Interviewer: The target is an SCP2 domain-containing protein from Sulfolobaceae, possibly just one domain of it: MKFPSLEWAQKLCAEINGINIDEIKSWNWNILFILKNVQNRNMKFKVNIKEGKCLGVEEGENLDADYVIEGEYSVWKSILLGELDLAVALLSGKLKLVNGDKLNLIRHIRAAVNIASIVRGRGITNDLEIL

The starting design is an 84-residue minibinder: VDIDEARRKRELEEIADVLIRYLARFAEELKRKSPRERERLYEKYVRDMREFVRERGPGDDDELREILEEFEALMELFLLRLAV

Predicted complex (target, then binder):
Amino acid sequence: MKFPSLEWAQKLCAEINGINIDEIKSWNWNILFILKNVQNRNMKFKVNIKEGKCLGVEEGENLDADYVIEGEYSVWKSILLGELDLAVALLSGKLKLVNGDKLNLIRHIRAAVNIASIVRGRGITNDLEIL
Amino acid sequence: VDIDEARRKRELEEIADVLIRYLARFAEELKRKSPRERERLYEKYVRDMREFVRERGPGDDDELREILEEFEALMELFLLRLAV
Repeated sequence: MKFPSLEWAQKLCAEINGINIDEIKSWNWNILFILKNVQNRNMKFKVNIKEGKCLGVEEGENLDADYVIEGEYSVWKSILLGELDLAVALLSGKLKLVNGDKLNLIRHIRAAVNIASIVRGRGITNDLEIL
Repeated sequence: VDIDEARRKRELEEIADVLIRYLARFAEELKRKSPRERERLYEKYVRDMREFVRERGPGDDDELREILEEFEALMELFLLRLAV
């Protein structure tokens, strides 16, 4: 399957639901991920999380979300491959919080890093056609 | 929305922005240090962040204390990941 794609984002959503992490059980928000310059276009994925479960993913334009996180595709790819730490990317400004409660994001960034690590260890990058 | 609460939230976000700069600088310096020097660097940055918060932040604020503790935990995470 291709990365980035709706199919991949749906697989990530399913992998998150297979992880039983107490740290995220209070999460009740949606997050818009913006990948800039994916083969000269921007791609946007909205992830809907309720009580720590990923309920679905939408791809499209003009999506609105509680948190909007934007970055160059190369940055997102580096995070996927484990070459760049998610917390480093977000806090250094390589990923930008365009909209959302910054203080609340900071309180949950370690949980997000843990999720990324677990998902990578389960082989989310296997059999990907990376664009 | 309470005007005082909105002002407080903006003040906390400004303080968090400074703490983010401390963390970014720590992450960069950490790469250039030996394993022994890394723990000393961690202790220095934790001390500097605590001093900044004490001097610039509202005193007895629970939310600010939680934010500072999260930055300290992030710095410890960075330290431990390099130790592996």

How does it sit?

Designer: It binds through its first and third helices. Binder Leu12, Ile20, Phe71, Leu74, Leu77 and Phe78 cover a hydrophobic patch formed by target Val88, Leu91, Leu103, Ile106, Ile109 and Val113. Salt bridges link binder Lys9, Asp17, Glu63, Glu70 and Arg81 to target Asp101, Lys102, Arg107, Arg110 and Asp85, respectively. All structures and outcomes here are computed, so experiments might show something different.

Interviewer: The first round changes binder arginine 81 to lysine, at the salt bridge with target Asp85. Does it bind more tightly than the start, our initial reference?

Designer: No, predicted binding is essentially unchanged. Lysine makes the same bridge, so either positive side chain seems to serve. The reference stays, since only improvements are carried forward.

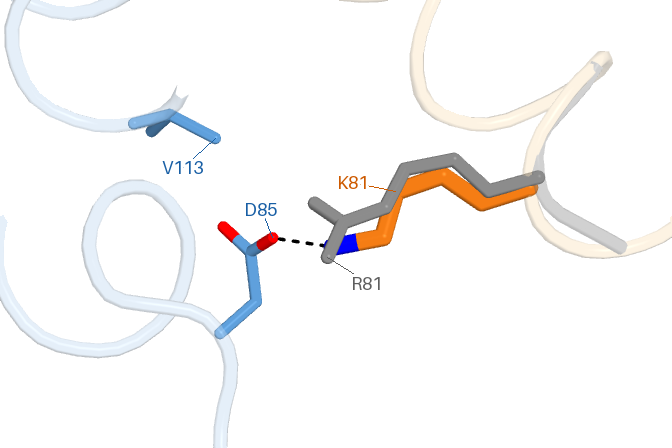
Arginine 81 to lysine near target Asp85 and Val113, with the old side chain gray, the new one orange and target residues blue. Dashes in these pictures mark polar contacts in a single prediction; the description keeps to bonds found in a majority of the models.

Interviewer: Rank lysine 9 to aspartate plus phenylalanine 71 to tyrosine against the reference. The lysine pairs with target Asp101, and the ring rests on target Ile106.

Designer: The reference is predicted to bind more strongly. The variant cannot be placed reliably, so its contacts are unknown. Repulsion from Asp101 or a hydroxyl in greasy surroundings could be responsible.

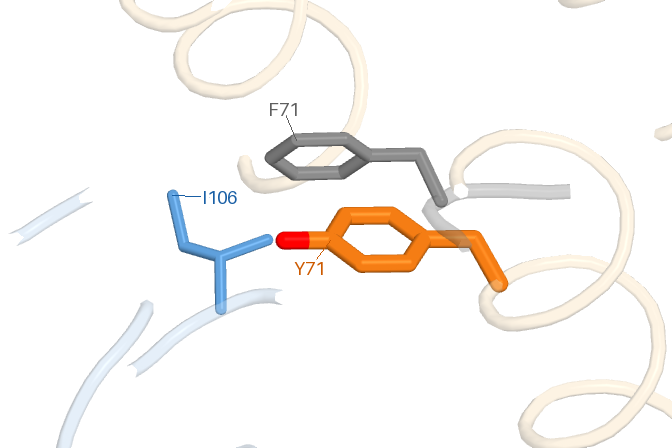
Phenylalanine 71 to tyrosine beside target Ile106.

Interviewer: Does leucine 12 to arginine with glutamate 70 to tyrosine favour binding? The leucine touches target Leu103, while the glutamate lies against target Ile106 and Arg107 and bridges to Arg110.

Designer: The pair disfavours binding in the prediction. Again there is no trustworthy arrangement to inspect. Putting a charge at a hydrophobic contact and removing an acid beside arginines are both plausible costs.

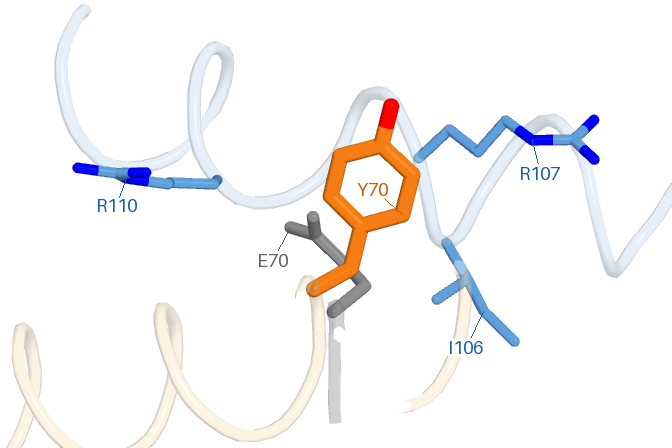
Glutamate 70 to tyrosine with target Ile106, Arg107 and Arg110.

Interviewer: Binder Ala73 sits against target Arg110. Does alanine 73 to glycine tighten binding?

Designer: No, modelled binding stays about level. Glycine only grazes Arg110, suggesting that the methyl group contributes little.

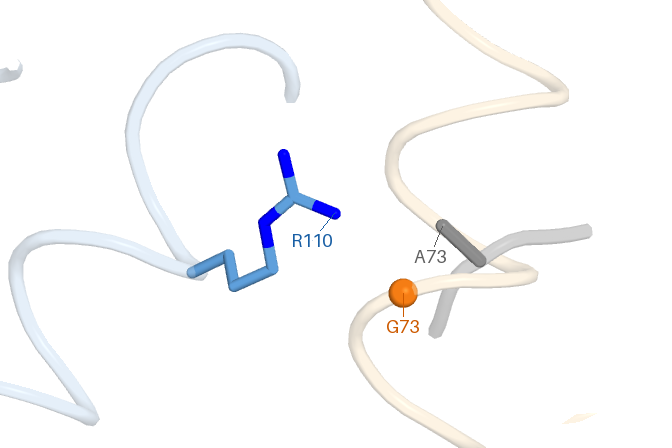
Alanine 73 to glycine beside target Arg110.

Interviewer: Which is stronger, the reference or leucine 23 to valine with phenylalanine 71 to leucine? The old leucine hardly reaches target Leu91, and the ring contacts target Ile106.

Designer: The variant is predicted to be far stronger and becomes the reference. Binder Val23 now meets Leu91, and Leu71 keeps the Ile106 contact. Binder Ala24 gains target Leu91, binder Ile67 gains Ile106, and binder Leu74 trades target Ile109 for Ala87. Smaller side chains may let the helices settle more snugly, though neither swap can be credited alone.

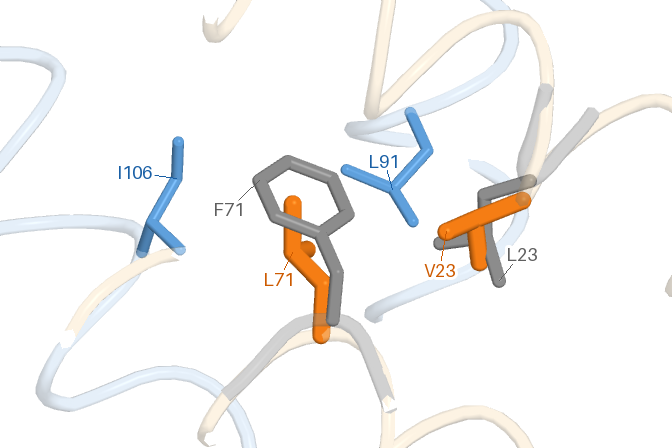
Phenylalanine 71 to leucine and leucine 23 to valine with target Leu91 and Ile106.

Interviewer: Comment on phenylalanine 78 to isoleucine, where the ring covers target Ala87 and Val88.

Designer: It is expected to disfavour binding. Isoleucine holds only Val88, and binder Ala24 loses target Leu91, although binder Leu74 picks up Leu91 and Ile109. The shorter, branched side chain probably cannot replace the ring's broad surface.

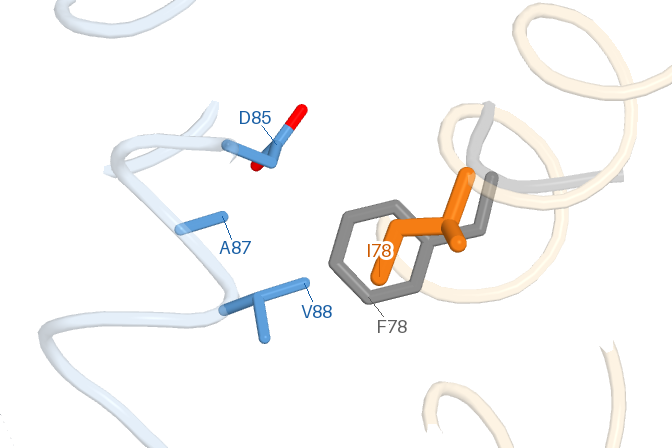
Phenylalanine 78 to isoleucine near target Asp85, Ala87 and Val88.

Interviewer: Binder Val23 touches target Leu91, and binder Leu71 touches target Ile106. Is binding tighter with valine 23 to isoleucine and leucine 71 to isoleucine?

Designer: No, computed binding is far weaker. Both isoleucines keep those partners, but binder Ala24 loses Leu91 and binder Ile67 loses Ile106. Since the chemistry stays hydrophobic, extra bulk or altered branching probably disturbs the neighbouring fit.

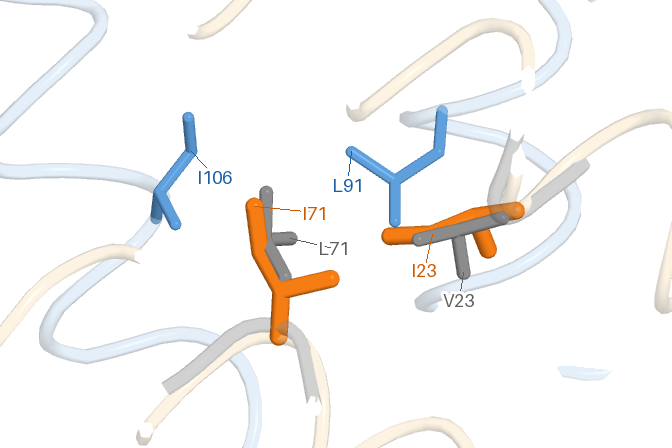
Valine 23 to isoleucine and leucine 71 to isoleucine with target Leu91 and Ile106.

Interviewer: How does alanine 24 to leucine rank? The alanine rests on target Leu91.

Designer: The variant appears stronger in the prediction and is the new reference. Leucine keeps Leu91 and also reaches target Val88 and Ser92, likely covering surface that alanine leaves open.

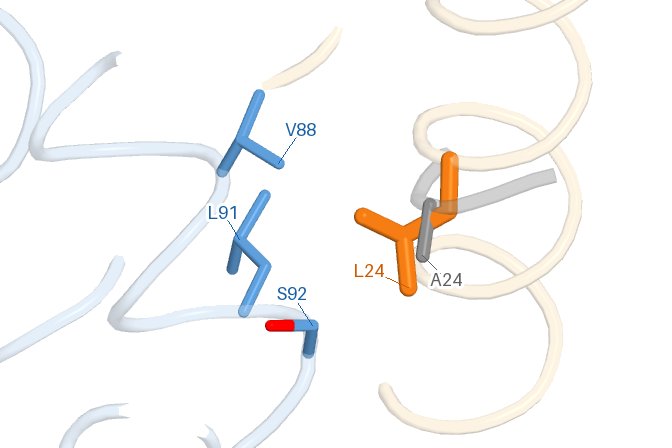
Alanine 24 to leucine with target Val88, Leu91 and Ser92.

Interviewer: Given those contacts, does leucine 24 to histidine favour or disfavour binding?

Designer: Neither, as modelled, so leucine stays. Histidine keeps target Leu91 and Ser92 but misses Val88. Binder Ile20 gains target Ile106, binder Leu74 gains Leu91 and Ile109, and binder Glu70 loses its packing against target Arg110. These shifts may cancel.

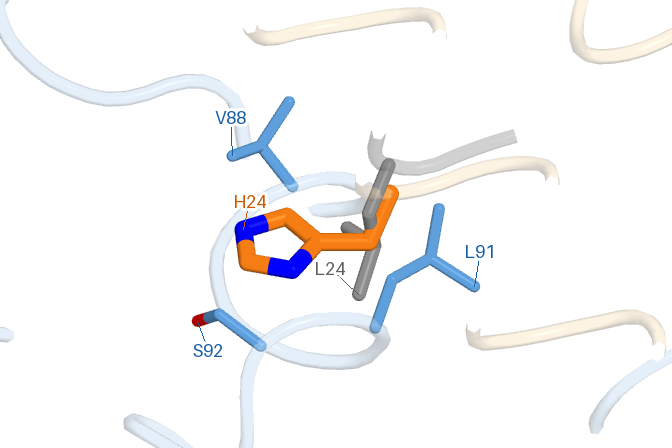
Leucine 24 to histidine with target Val88, Leu91 and Ser92.

Interviewer: Binder Leu77 lies against target Arg110 and Val113. Does leucine 77 to methionine bind more tightly?

Designer: No, predicted affinity is much the same. Methionine touches the same residues, apparently as an equivalent hydrophobic cover.

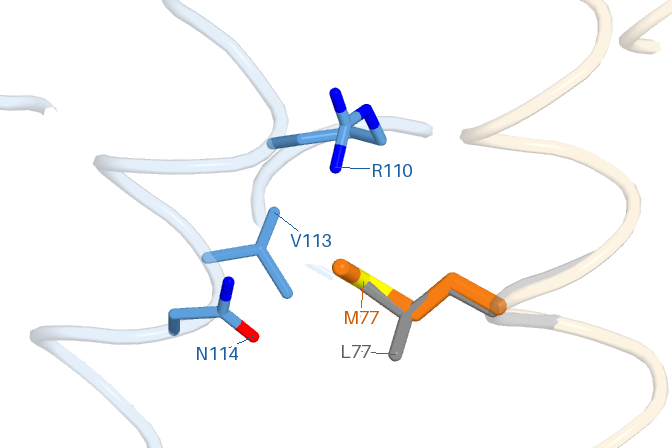
Leucine 77 to methionine near target Arg110, Val113 and Asn114.

Interviewer: Rank isoleucine 20 to alanine with leucine 24 to valine. Both old residues touch target Leu91, and the leucine also meets target Val88 and Ser92.

Designer: The variant is computed to be stronger and takes over as the reference. Both new residues keep Leu91, and the valine keeps Ser92. Binder Leu71 gains Leu91 and binder Glu13 gains target Lys102, while binder Phe78 loses target Ala87. Trimming the pair may allow closer seating that outweighs leucine's reach, but their separate effects are unknown.

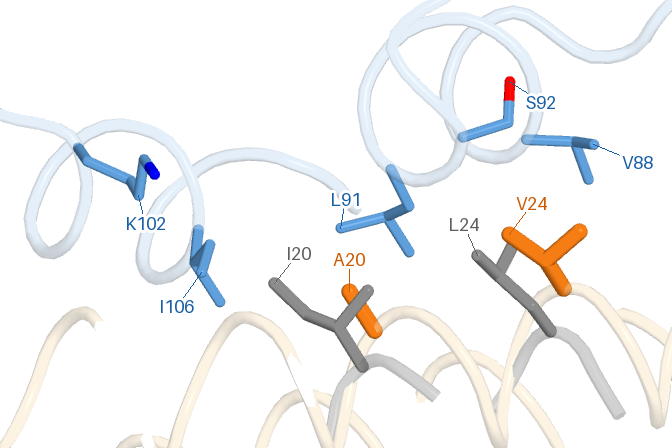
Leucine 24 to valine and isoleucine 20 to alanine with target Val88, Leu91, Ser92, Lys102 and Ile106.

Interviewer: Does alanine 16 to valine with glutamate 70 to aspartate help or hinder? The alanine skims target Leu103 and Ile106. The glutamate contacts target Arg107 and bridges to Arg110.

Designer: It does neither in the prediction, so the reference holds. Valine settles against Leu103 and Ile106, while aspartate bridges to Arg107, which binder Glu63 releases. Nearby packing shifts too, with binder Ile67 moving from Ile106 to Arg107. The contacts seem to be redistributed without a net gain.

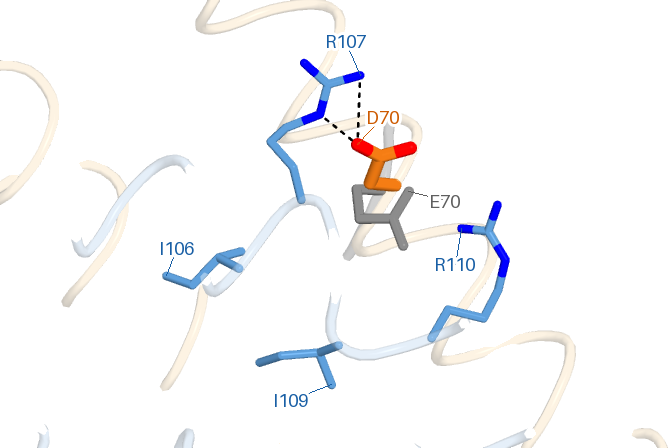
Glutamate 70 to aspartate near target Ile106, Arg107, Ile109 and Arg110.

Interviewer: Is binding tighter with alanine 16 to tyrosine and glutamate 66 to tryptophan? The alanine has those same faint contacts, and the glutamate pairs with target Arg107.

Designer: No, it is predicted to be far weaker. Tyrosine reaches target Leu91, Lys102, Leu103 and Ile106, and tryptophan lies on Arg107 without a salt bridge. Binder Glu13, Ile67 and Leu71 lose Lys102, Ile106 and Leu91, respectively. The added bulk may prop the surfaces apart, and the lost charge may also matter.

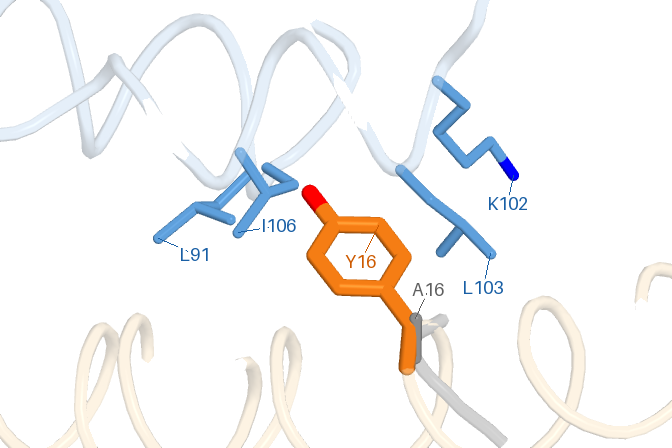
Alanine 16 to tyrosine with target Leu91, Lys102, Leu103 and Ile106.

Interviewer: Binder Phe78 now touches target Asp85 and Val88. Which binds more strongly, phenylalanine 78 to tyrosine or the reference?

Designer: Neither; they look equivalent as modelled, and phenylalanine stays. Tyrosine keeps both contacts and hydrogen-bonds to Asp85. That bond may only repay the cost of taking the polar groups out of water.

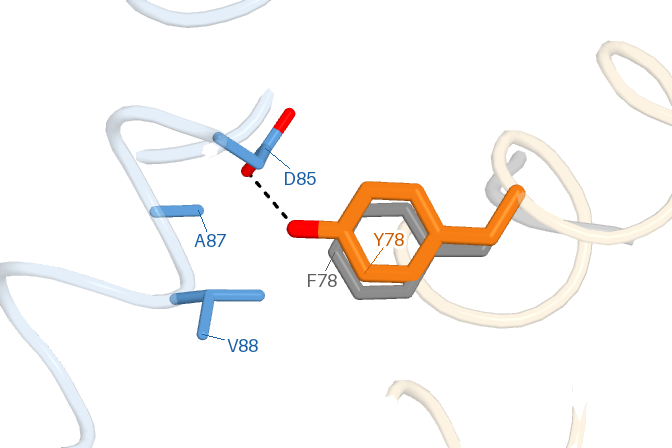
Phenylalanine 78 to tyrosine near target Asp85, Ala87 and Val88.

Interviewer: Comment on alanine 20 to tyrosine with isoleucine 67 to methionine. The alanine meets target Leu91, and the isoleucine meets target Leu103 and Ile106.

Designer: The pair strongly disfavours predicted binding. Tyrosine spreads over target Leu91, Lys102 and Ile106, but methionine scarcely reaches the isoleucine's partners. Binder Leu71 loses Leu91, and binder Glu63 stops packing against target Arg107. The ring may act as a wedge, though methionine's looser fit could contribute.

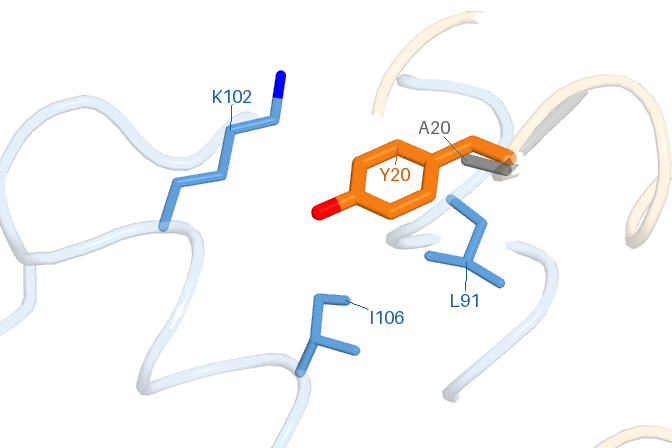
Alanine 20 to tyrosine with target Leu91, Lys102 and Ile106.

Interviewer: Does aspartate 17 to glutamate with glutamate 66 to glutamine tighten binding? The old acids pair with target Lys102 and Arg107, respectively.

Designer: No, computed binding hardly moves. Binder Glu17 keeps the bridge and also rests against Lys102, while Gln66 only brushes Arg107 and binder Glu63 loses its packing there. The bridge from position 66 may be dispensable, or its loss may be offset.

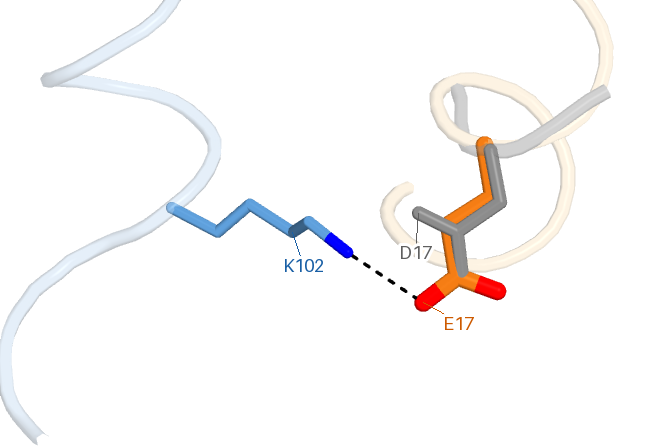
Aspartate 17 to glutamate beside target Lys102.

Interviewer: Rank leucine 77 to aspartate with arginine 81 to lysine. The leucine now only grazes target Val113 and Asn114, and the arginine pairs with target Asp85.

Designer: Variant and reference are predicted to be about equal, so neither swap is kept. Lysine retains Asp85, and aspartate bridges to target Arg110 as binder Glu70 loses that bridge. One acid probably just substitutes for another.

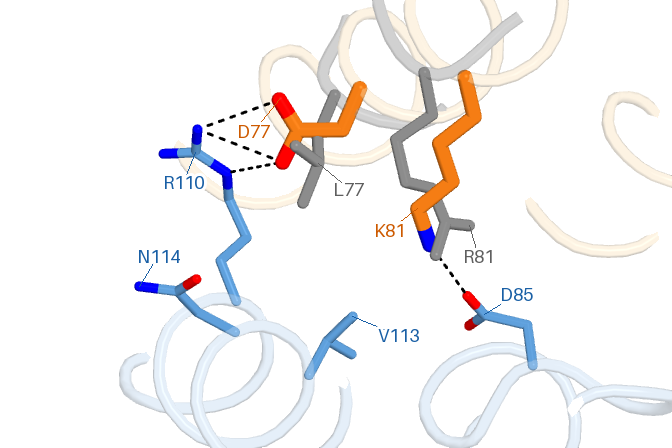
Arginine 81 to lysine and leucine 77 to aspartate with target Asp85, Arg110, Val113 and Asn114.

Interviewer: Which design comes out best overall?

Designer: The one carrying isoleucine 20 to alanine, leucine 23 to valine, alanine 24 to valine and phenylalanine 71 to leucine. It is predicted to bind far better than the start, with a confidently modelled interface.

Its sequence is: VDIDEARRKRELEEIADVLARYVVRFAEELKRKSPRERERLYEKYVRDMREFVRERGPGDDDELREILEELEALMELFLLRLAV

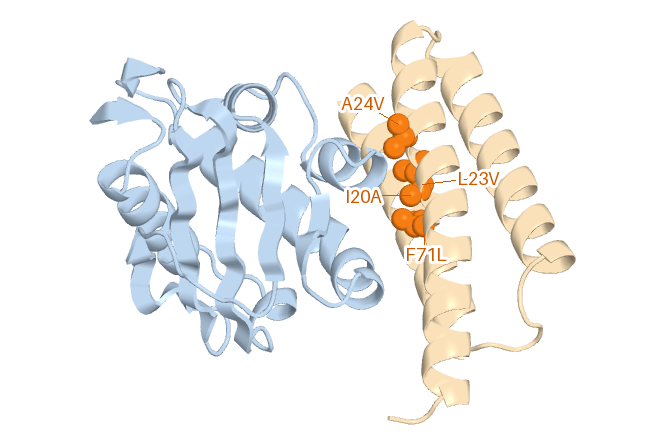
The whole final complex, with the target pale blue, the binder pale orange and side chains that differ from the start as orange spheres.

Interviewer: What does this target want from a binder?

Designer: The predictions favour compact hydrophobic side chains over target Leu91 and Ile106: alanine at binder position 20, valines at 23 and 24, and leucine at 71. These arrive in pairs, so the evidence supports them in combination. Binder Leu12, Ile67 and Leu74 extend the cover, and position 78 prefers an aromatic ring against target Val88.

Around that patch, the favoured design has complementary charges. Binder Lys9 faces target Asp101, an acid at 17 faces target Lys102, acids at 63, 66 and 70 face target Arg107 and Arg110, and either arginine or lysine at 81 faces target Asp85. Several of these bridges can be rearranged, and binder positions 73 and 77 tolerate the swaps tried.

The predictions argue against isoleucine at 78. From paired swaps, they also caution against large rings at 16, 20, 66, 70 or 71, isoleucines at 23 and 71 together, an acid at 9 and arginine at 12. A side chain that touches more of the target can still accompany weaker predicted binding when its neighbours lose their fit.